The target is a DUF5615 domain-containing protein, possibly just one domain of it: MSRIRLYLDEDTIKAALIQALRSADLDVVTVADVNRLGYSDEDQLLWAIEQGRIIYSFNIGDFCHLHRDFMVQEISHAGIILVPQQKYSIGQQLQGLLKLVSQYSAEDMINQLLFLSYYIEQK

The starting binder is a nanobody (VHH) of 119 residues: EVQLVESGGGLVQPGGSLTLSCAASGFTVSSYETAWYRQAPGKKRELVAGIYIDGGTYYMDSVKGRFTISRDNAKNSVYLQMNSLRAEDTAVYYCATYKSSSSYIGIVWGQGTLVTVSS

Predicted starting complex, target first:
Amino acid sequence: MSRIRLYLDEDTIKAALIQALRSADLDVVTVADVNRLGYSDEDQLLWAIEQGRIIYSFNIGDFCHLHRDFMVQEISHAGIILVPQQKYSIGQQLQGLLKLVSQYSAEDMINQLLFLSYYIEQK
Amino acid sequence: EVQLVESGGGLVQPGGSLTLSCAASGFTVSSYETAWYRQAPGKKRELVAGIYIDGGTYYMDSVKGRFTISRDNAKNSVYLQMNSLRAEDTAVYYCATYKSSSSYIGIVWGQGTLVTVSS
């Protein structure tokens, strides 16, 4: 079973967030890292599939729509993790992603769409 | 000049306790989230515990119940109380503040303080 590898879309590429995720040993690649800024959300999902990476995105509407379209068309994807923009701090996103990655393999994520909020605990 | 300085590391016996301090200068520590990380010899750096702006805290499973993170806004400092220490807690401990929005600095790191747990 393979560890989850993340692909962060252009809305999630804040320097402090990326640094925090990598400092906690999460495997993170961003759209900027691979020179794919400006590509559509569908293009990003297709590229992520090819790379075996799970999308991490604030763009809930577009990826929910794409997920439904892919499932109706019987097109597989490598997994999608969605989180509301500006709702969760860096630490909340980090803690939630560490919990999610501890519970699921990359194989478990195939064709799954998950909301990070379910994995964010708060004291 | 934005800076974090850790202190309080040292040699301690298994089952013992230490308090680490992280003093911030050049910014108000309570305006941001702060976390403790550690790096043991030959291992990758790992998250230990964190404290949110509102004062809420979280802990990784390996330290939950033994470590307590806290913040003293008057002293502009964050602390890590470490109890029931084990040999596997031996590491360099770093505090990190997630500074965002007004700059692209990202994370402010301290230089680290060494904790050695051995008999």

The site is mostly helical, spanning target residues I13 to D25 and S89 to L98, along with the loop residues E121 and K123. Numbering runs sequentially along each chain and follows no antibody scheme. All structures and binding changes here are computed, and none has been confirmed by measurement.

At the start, binder E33 in CDR1 hydrogen-bonds to target S89 and the backbone of G91. In CDR2, Y52 and Y58 lie against target G91, Q92 and Q95, while Y98 and I107 in CDR3 cover target Q19, A20 and I90. The framework also takes part: Y37 and W109 meet target S23, L47 rests on target L94 and L98, and K44 and K64 form salt bridges with target D25 and E121. Each step mutates the best binder so far, called the parent sequence.

Step 1 is Y98F in CDR3, and the predicted interface is far more stable. The tyrosine touches target A20 and I90; phenylalanine keeps both and adds L94. Binder E33 and Y37 also gain hydrogen bonds to the target backbone, at I90 and A20 respectively. Removing the hydroxyl probably lets the ring settle better into this nonpolar patch. Y98F is carried forward.

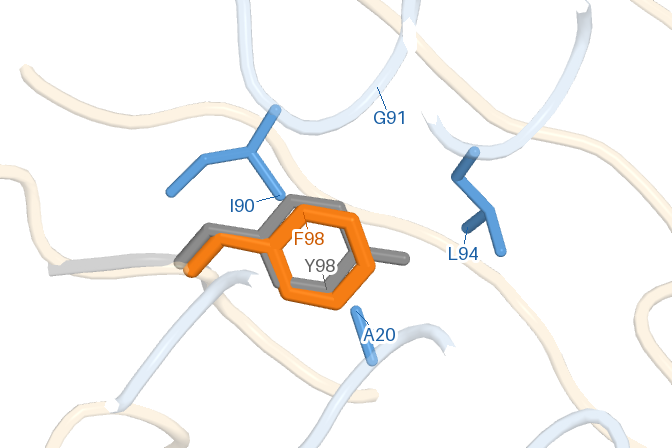
Y98F is shown with target A20, I90, G91 and L94, with the old side chain gray, the new one orange and target residues blue. The close-ups each come from a single predicted structure, whose polar contacts are dashed; some don't hold up in repeat predictions, and the text doesn't count them.

Step 2, G106N in CDR3, gives a large loss in predicted affinity. The glycine only grazes target A16 and Q19, and the asparagine variant cannot be placed reliably on the target. There may be no room for a side chain, or the loop may need glycine's backbone freedom. G106 stays.

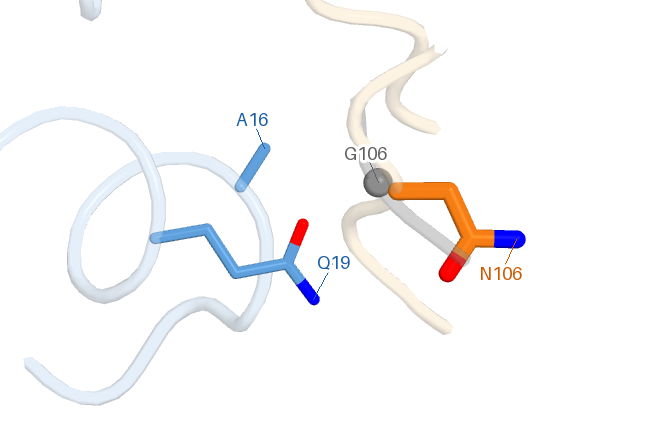
G106N is laid onto the parent's pose beside target A16 and Q19.

Step 3 is F98M, and computed binding is much weaker than for the parent sequence. The ring contacts target A20, I90 and L94, whereas methionine yields no dependable model of the complex. Since methionine is also nonpolar, the patch seems to favor a flat, rigid shape as well as hydrophobicity.

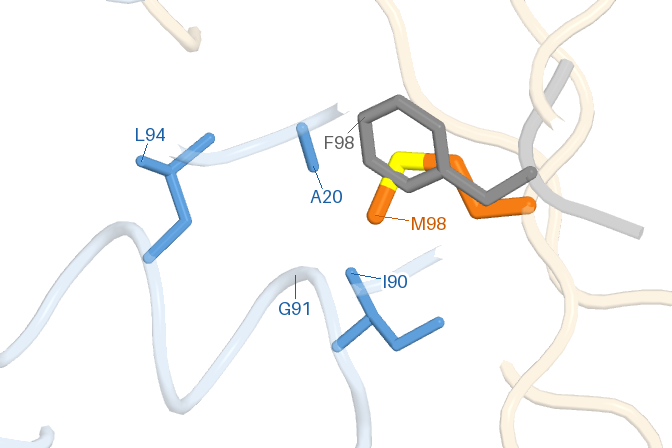
F98M is shown with target A20, I90, G91 and L94.

After Y58T in CDR2, step 4, the modelled interface is far less stable. The tyrosine lies against target G91 and Q95, one helical turn apart. The variant's placement is uncertain, but threonine is probably too short to cover the same surface.

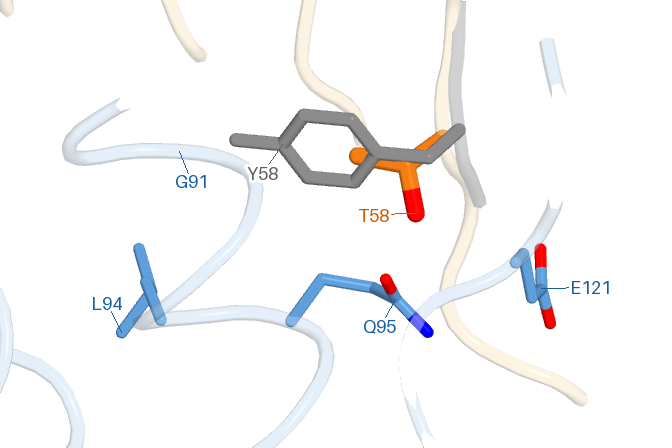
Y58T is overlaid on the parent's pose near target G91, L94, Q95 and E121.

Step 5, D54Y in CDR2, brings a steep fall in predicted affinity. The aspartate makes only marginal contact with target K123, and no clear binding geometry emerges for tyrosine. So light a contact does not explain the result, though the loss of a negative charge near the lysine, or the added bulk, could contribute.

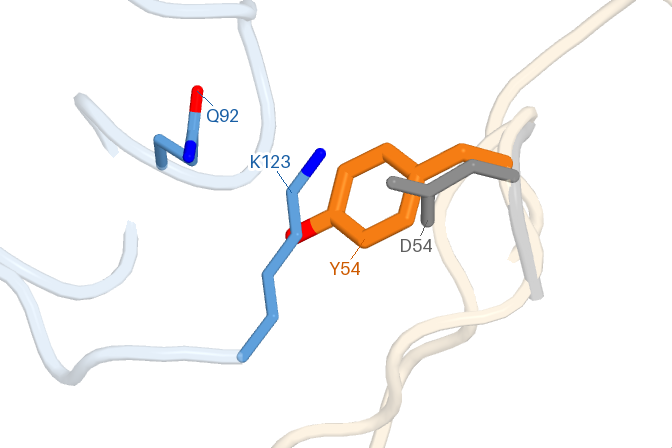
D54Y is laid onto the parent's pose beside target Q92 and K123.

Step 6 is E33I in CDR1, which greatly weakens computed binding. The glutamate hydrogen-bonds to target S89 and to the backbone of I90 and G91, where a loop enters a helix. Exposed backbone NH groups at the start of a helix are natural partners for a carboxylate. Isoleucine has no side-chain acceptor, which may be why this variant finds no convincing fit.

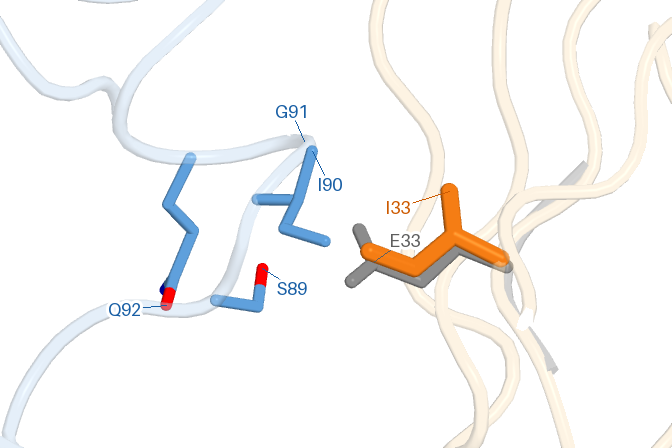
E33I is overlaid on the parent's pose with target S89, I90, G91 and Q92.

With F98H, step 7, the interface is expected to be far less stable. Phenylalanine sits among target A20, I90 and L94, while the histidine complex is too uncertain to read contacts from. Histidine keeps a flat ring, but one that is likely too small and polar for these neighbors. The parent sequence still carries only Y98F.

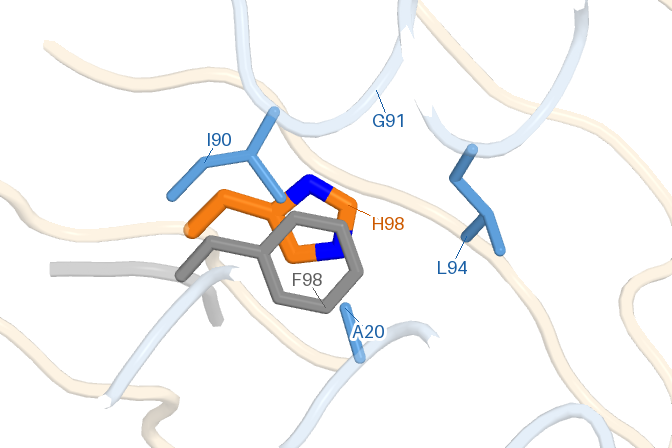
F98H is shown with target A20, I90, G91 and L94.

Step 8, S100D in CDR3, gives a gain in predicted affinity. Serine brushes target K14, and aspartate lightly touches both K14 and I90. These contacts say little about the cause. Attraction to the positive lysine is plausible, although no salt bridge is modelled. The parent sequence becomes Y98F/S100D.

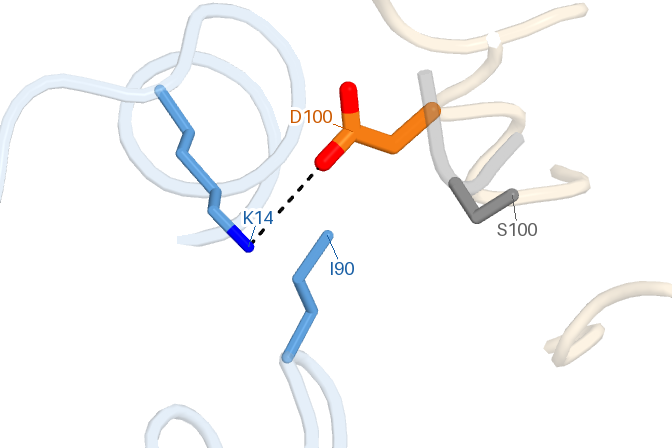
S100D is shown with target K14 and I90.

Step 9 is Y58N, and computed binding falls far below that of the new parent sequence. The mutation removes the ring that rests on target G91 and Q95 and leaves the binding geometry unresolved. Like threonine, asparagine is small and polar, which suggests that hydrogen-bonding ability cannot replace a broad packing surface here.

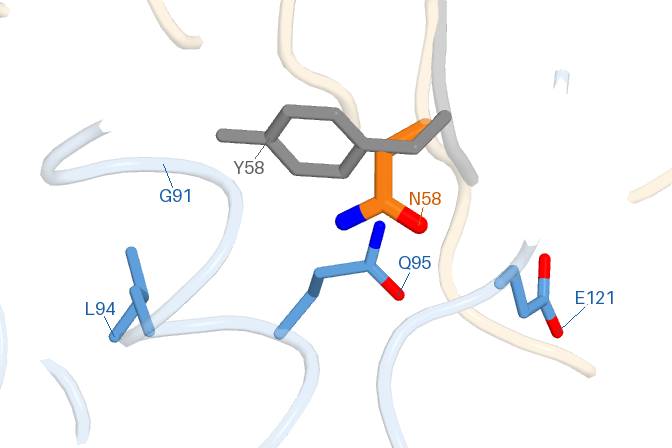
Y58N is laid onto the parent's pose near target G91, L94, Q95 and E121.

Step 10 repeats Y58T, now with D100 present, and the predicted interface is again far less stable. The tyrosine's packing against target G91 and Q95 gives way to a complex that cannot be modelled with confidence. The change in CDR3 apparently does not make up for losing this CDR2 ring.

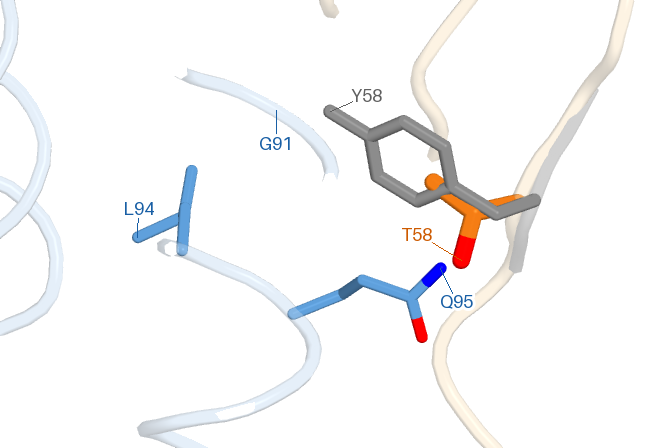
Y58T is overlaid on the parent's pose near target G91, L94 and Q95.

Step 11, I107E in CDR3, causes a large loss in predicted affinity. Isoleucine presses against target Q19 and A20, and its backbone hydrogen-bonds to Q19. The variant has no reliable pose. Glutamate could in principle keep the backbone bond, so the likelier cost is a charge placed where a nonpolar side chain covers the helix.

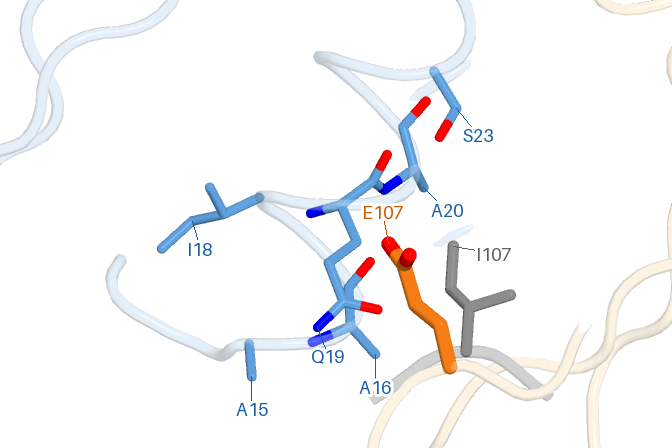
I107E is laid onto the parent's pose with target A15, A16, I18, Q19, A20 and S23.

Step 12 is Y52F in CDR2, and computed binding is much weaker. In this parent sequence, the tyrosine lies on target G91 and Q92 and hydrogen-bonds to Q95. The variant's contacts are uncertain, but phenylalanine lacks only the hydroxyl, which probably suits these polar surroundings. Compare step 1, where the same substitution has the opposite effect among nonpolar neighbors.

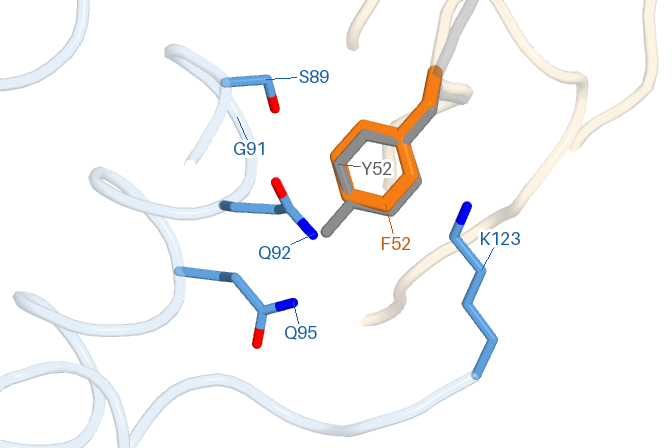
Y52F is overlaid on the parent's pose with target S89, G91, Q92, Q95 and K123.

After F98Q, step 13, the modelled interface is far less stable. The ring's packing with target A20, I90 and L94 is replaced by contact with S89 and a hydrogen bond to the I90 backbone, and the whole binder shifts. Binder Y37 loses its hold on target A20, S23 and A24 and bonds to the A16 backbone instead. Binder E33 gains packing against target S89, while binder K44 approaches the like charge of target R22. The new polar contacts seem a poor exchange for filling the nonpolar patch.

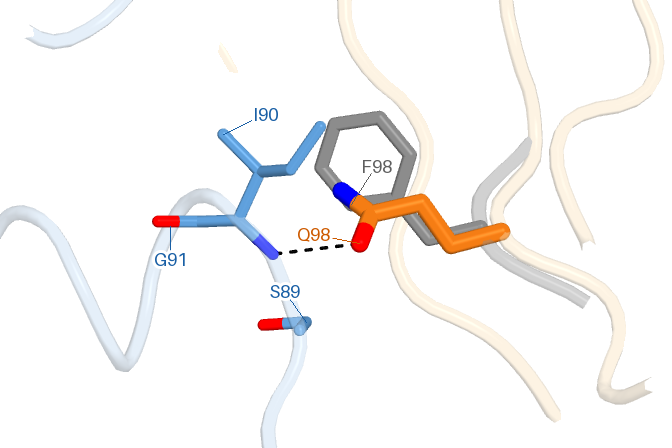
F98Q is shown with target S89, I90 and G91, with the parent laid onto the new pose.

Step 14, Y52V, sharply lowers predicted affinity. Tyrosine reaches target G91, Q92 and Q95, whereas the valine variant cannot be positioned with any certainty. A short, branched side chain presumably supplies neither the ring's coverage nor a polar tip.

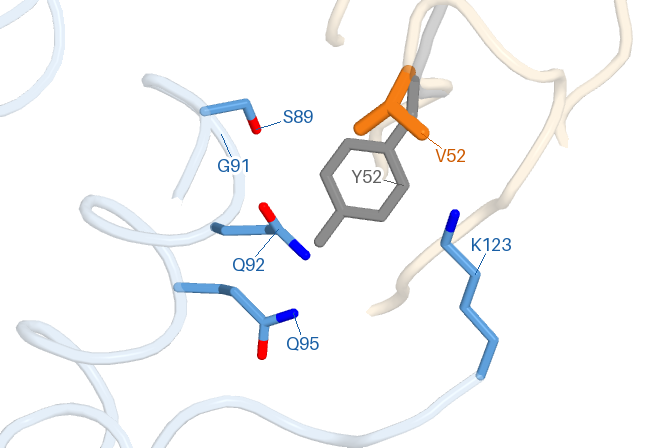
Y52V is laid onto the parent's pose with target S89, G91, Q92, Q95 and K123.

Step 15 is F98W, and computed binding improves on the parent sequence. Tryptophan keeps the contacts with target A20, I90 and L94 and extends to A16. Further along CDR3, binder D100 gains a backbone hydrogen bond to target K14, and binder S103 pairs backbone to backbone with target A15. The larger, mostly nonpolar ring probably fills the patch more fully and helps seat the loop. F98W is carried forward alongside S100D.

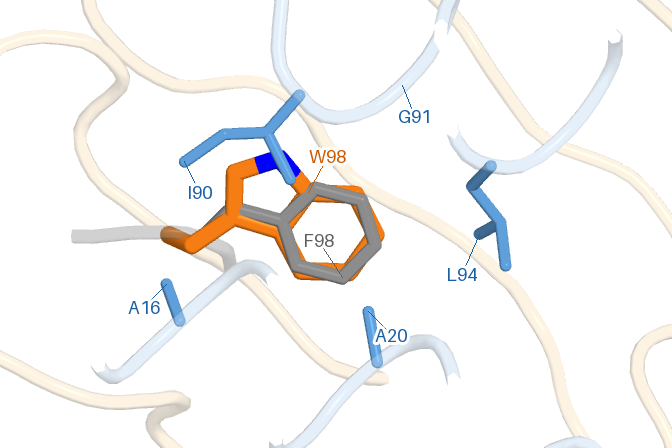
F98W is shown with target A16, A20, I90, G91 and L94.

With Y52A, step 16, the predicted interface is far less stable. Here the tyrosine rests on target G91 and Q92, without the earlier bond to Q95. The alanine variant adopts a different pose, in which position 52 meets target R68, outside the original site. This suggests that the tyrosine helps set the binder's orientation, and Y52 stays.

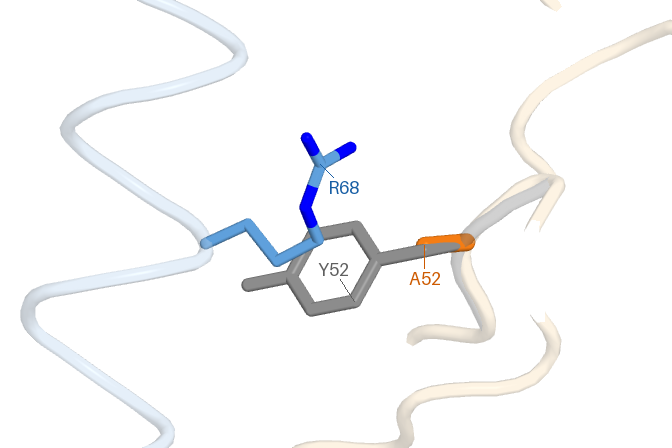
Y52A is shown with target R68, with the parent laid onto the new pose.

The best design of the series is Y98W/S100D relative to the start, and it ranks far above the start in predicted binding: EVQLVESGGGLVQPGGSLTLSCAASGFTVSSYETAWYRQAPGKKRELVAGIYIDGGTYYMDSVKGRFTISRDNAKNSVYLQMNSLRAEDTAVYYCATWKDSSSYIGIVWGQGTLVTVSS

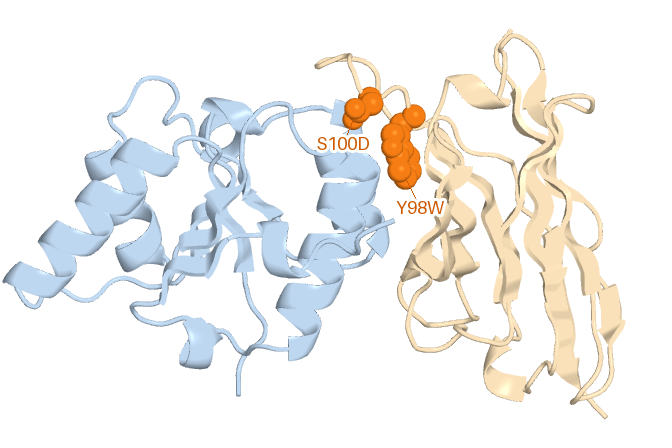
The whole final complex is shown with the target pale blue, the binder pale orange and the changed side chains, W98 and D100, as orange spheres.

This complex is modelled with confidence. In it, binder D100 also touches target S89 and hydrogen-bonds to the I90 backbone, and binder D54 forms a salt bridge with target K123. Framework residues Y37, K44, R45, L47, M60, K64 and W109 widen the interface, though no step tests them.

For this target, the predictions favor a large, mostly nonpolar aromatic at binder position 98, facing target A16, A20, I90 and L94. Tryptophan ranks above phenylalanine, and tyrosine, methionine, histidine and glutamine fall far behind. They favor tyrosines at binder positions 52 and 58 along the target helix from G91 to Q95, with the hydroxyl retained at 52. They also favor acidic side chains on the binder: E33 at the start of that helix, D54 near target K123 and D100 near target K14. Against target A16, Q19 and A20, they prefer glycine at binder position 106 and a nonpolar isoleucine at 107. The changes to avoid are shrinking the interface aromatics, putting strongly polar groups at 98 or 107, adding bulk at 106, and trading the carboxylates at 33 and 54 for hydrophobic or aromatic side chains.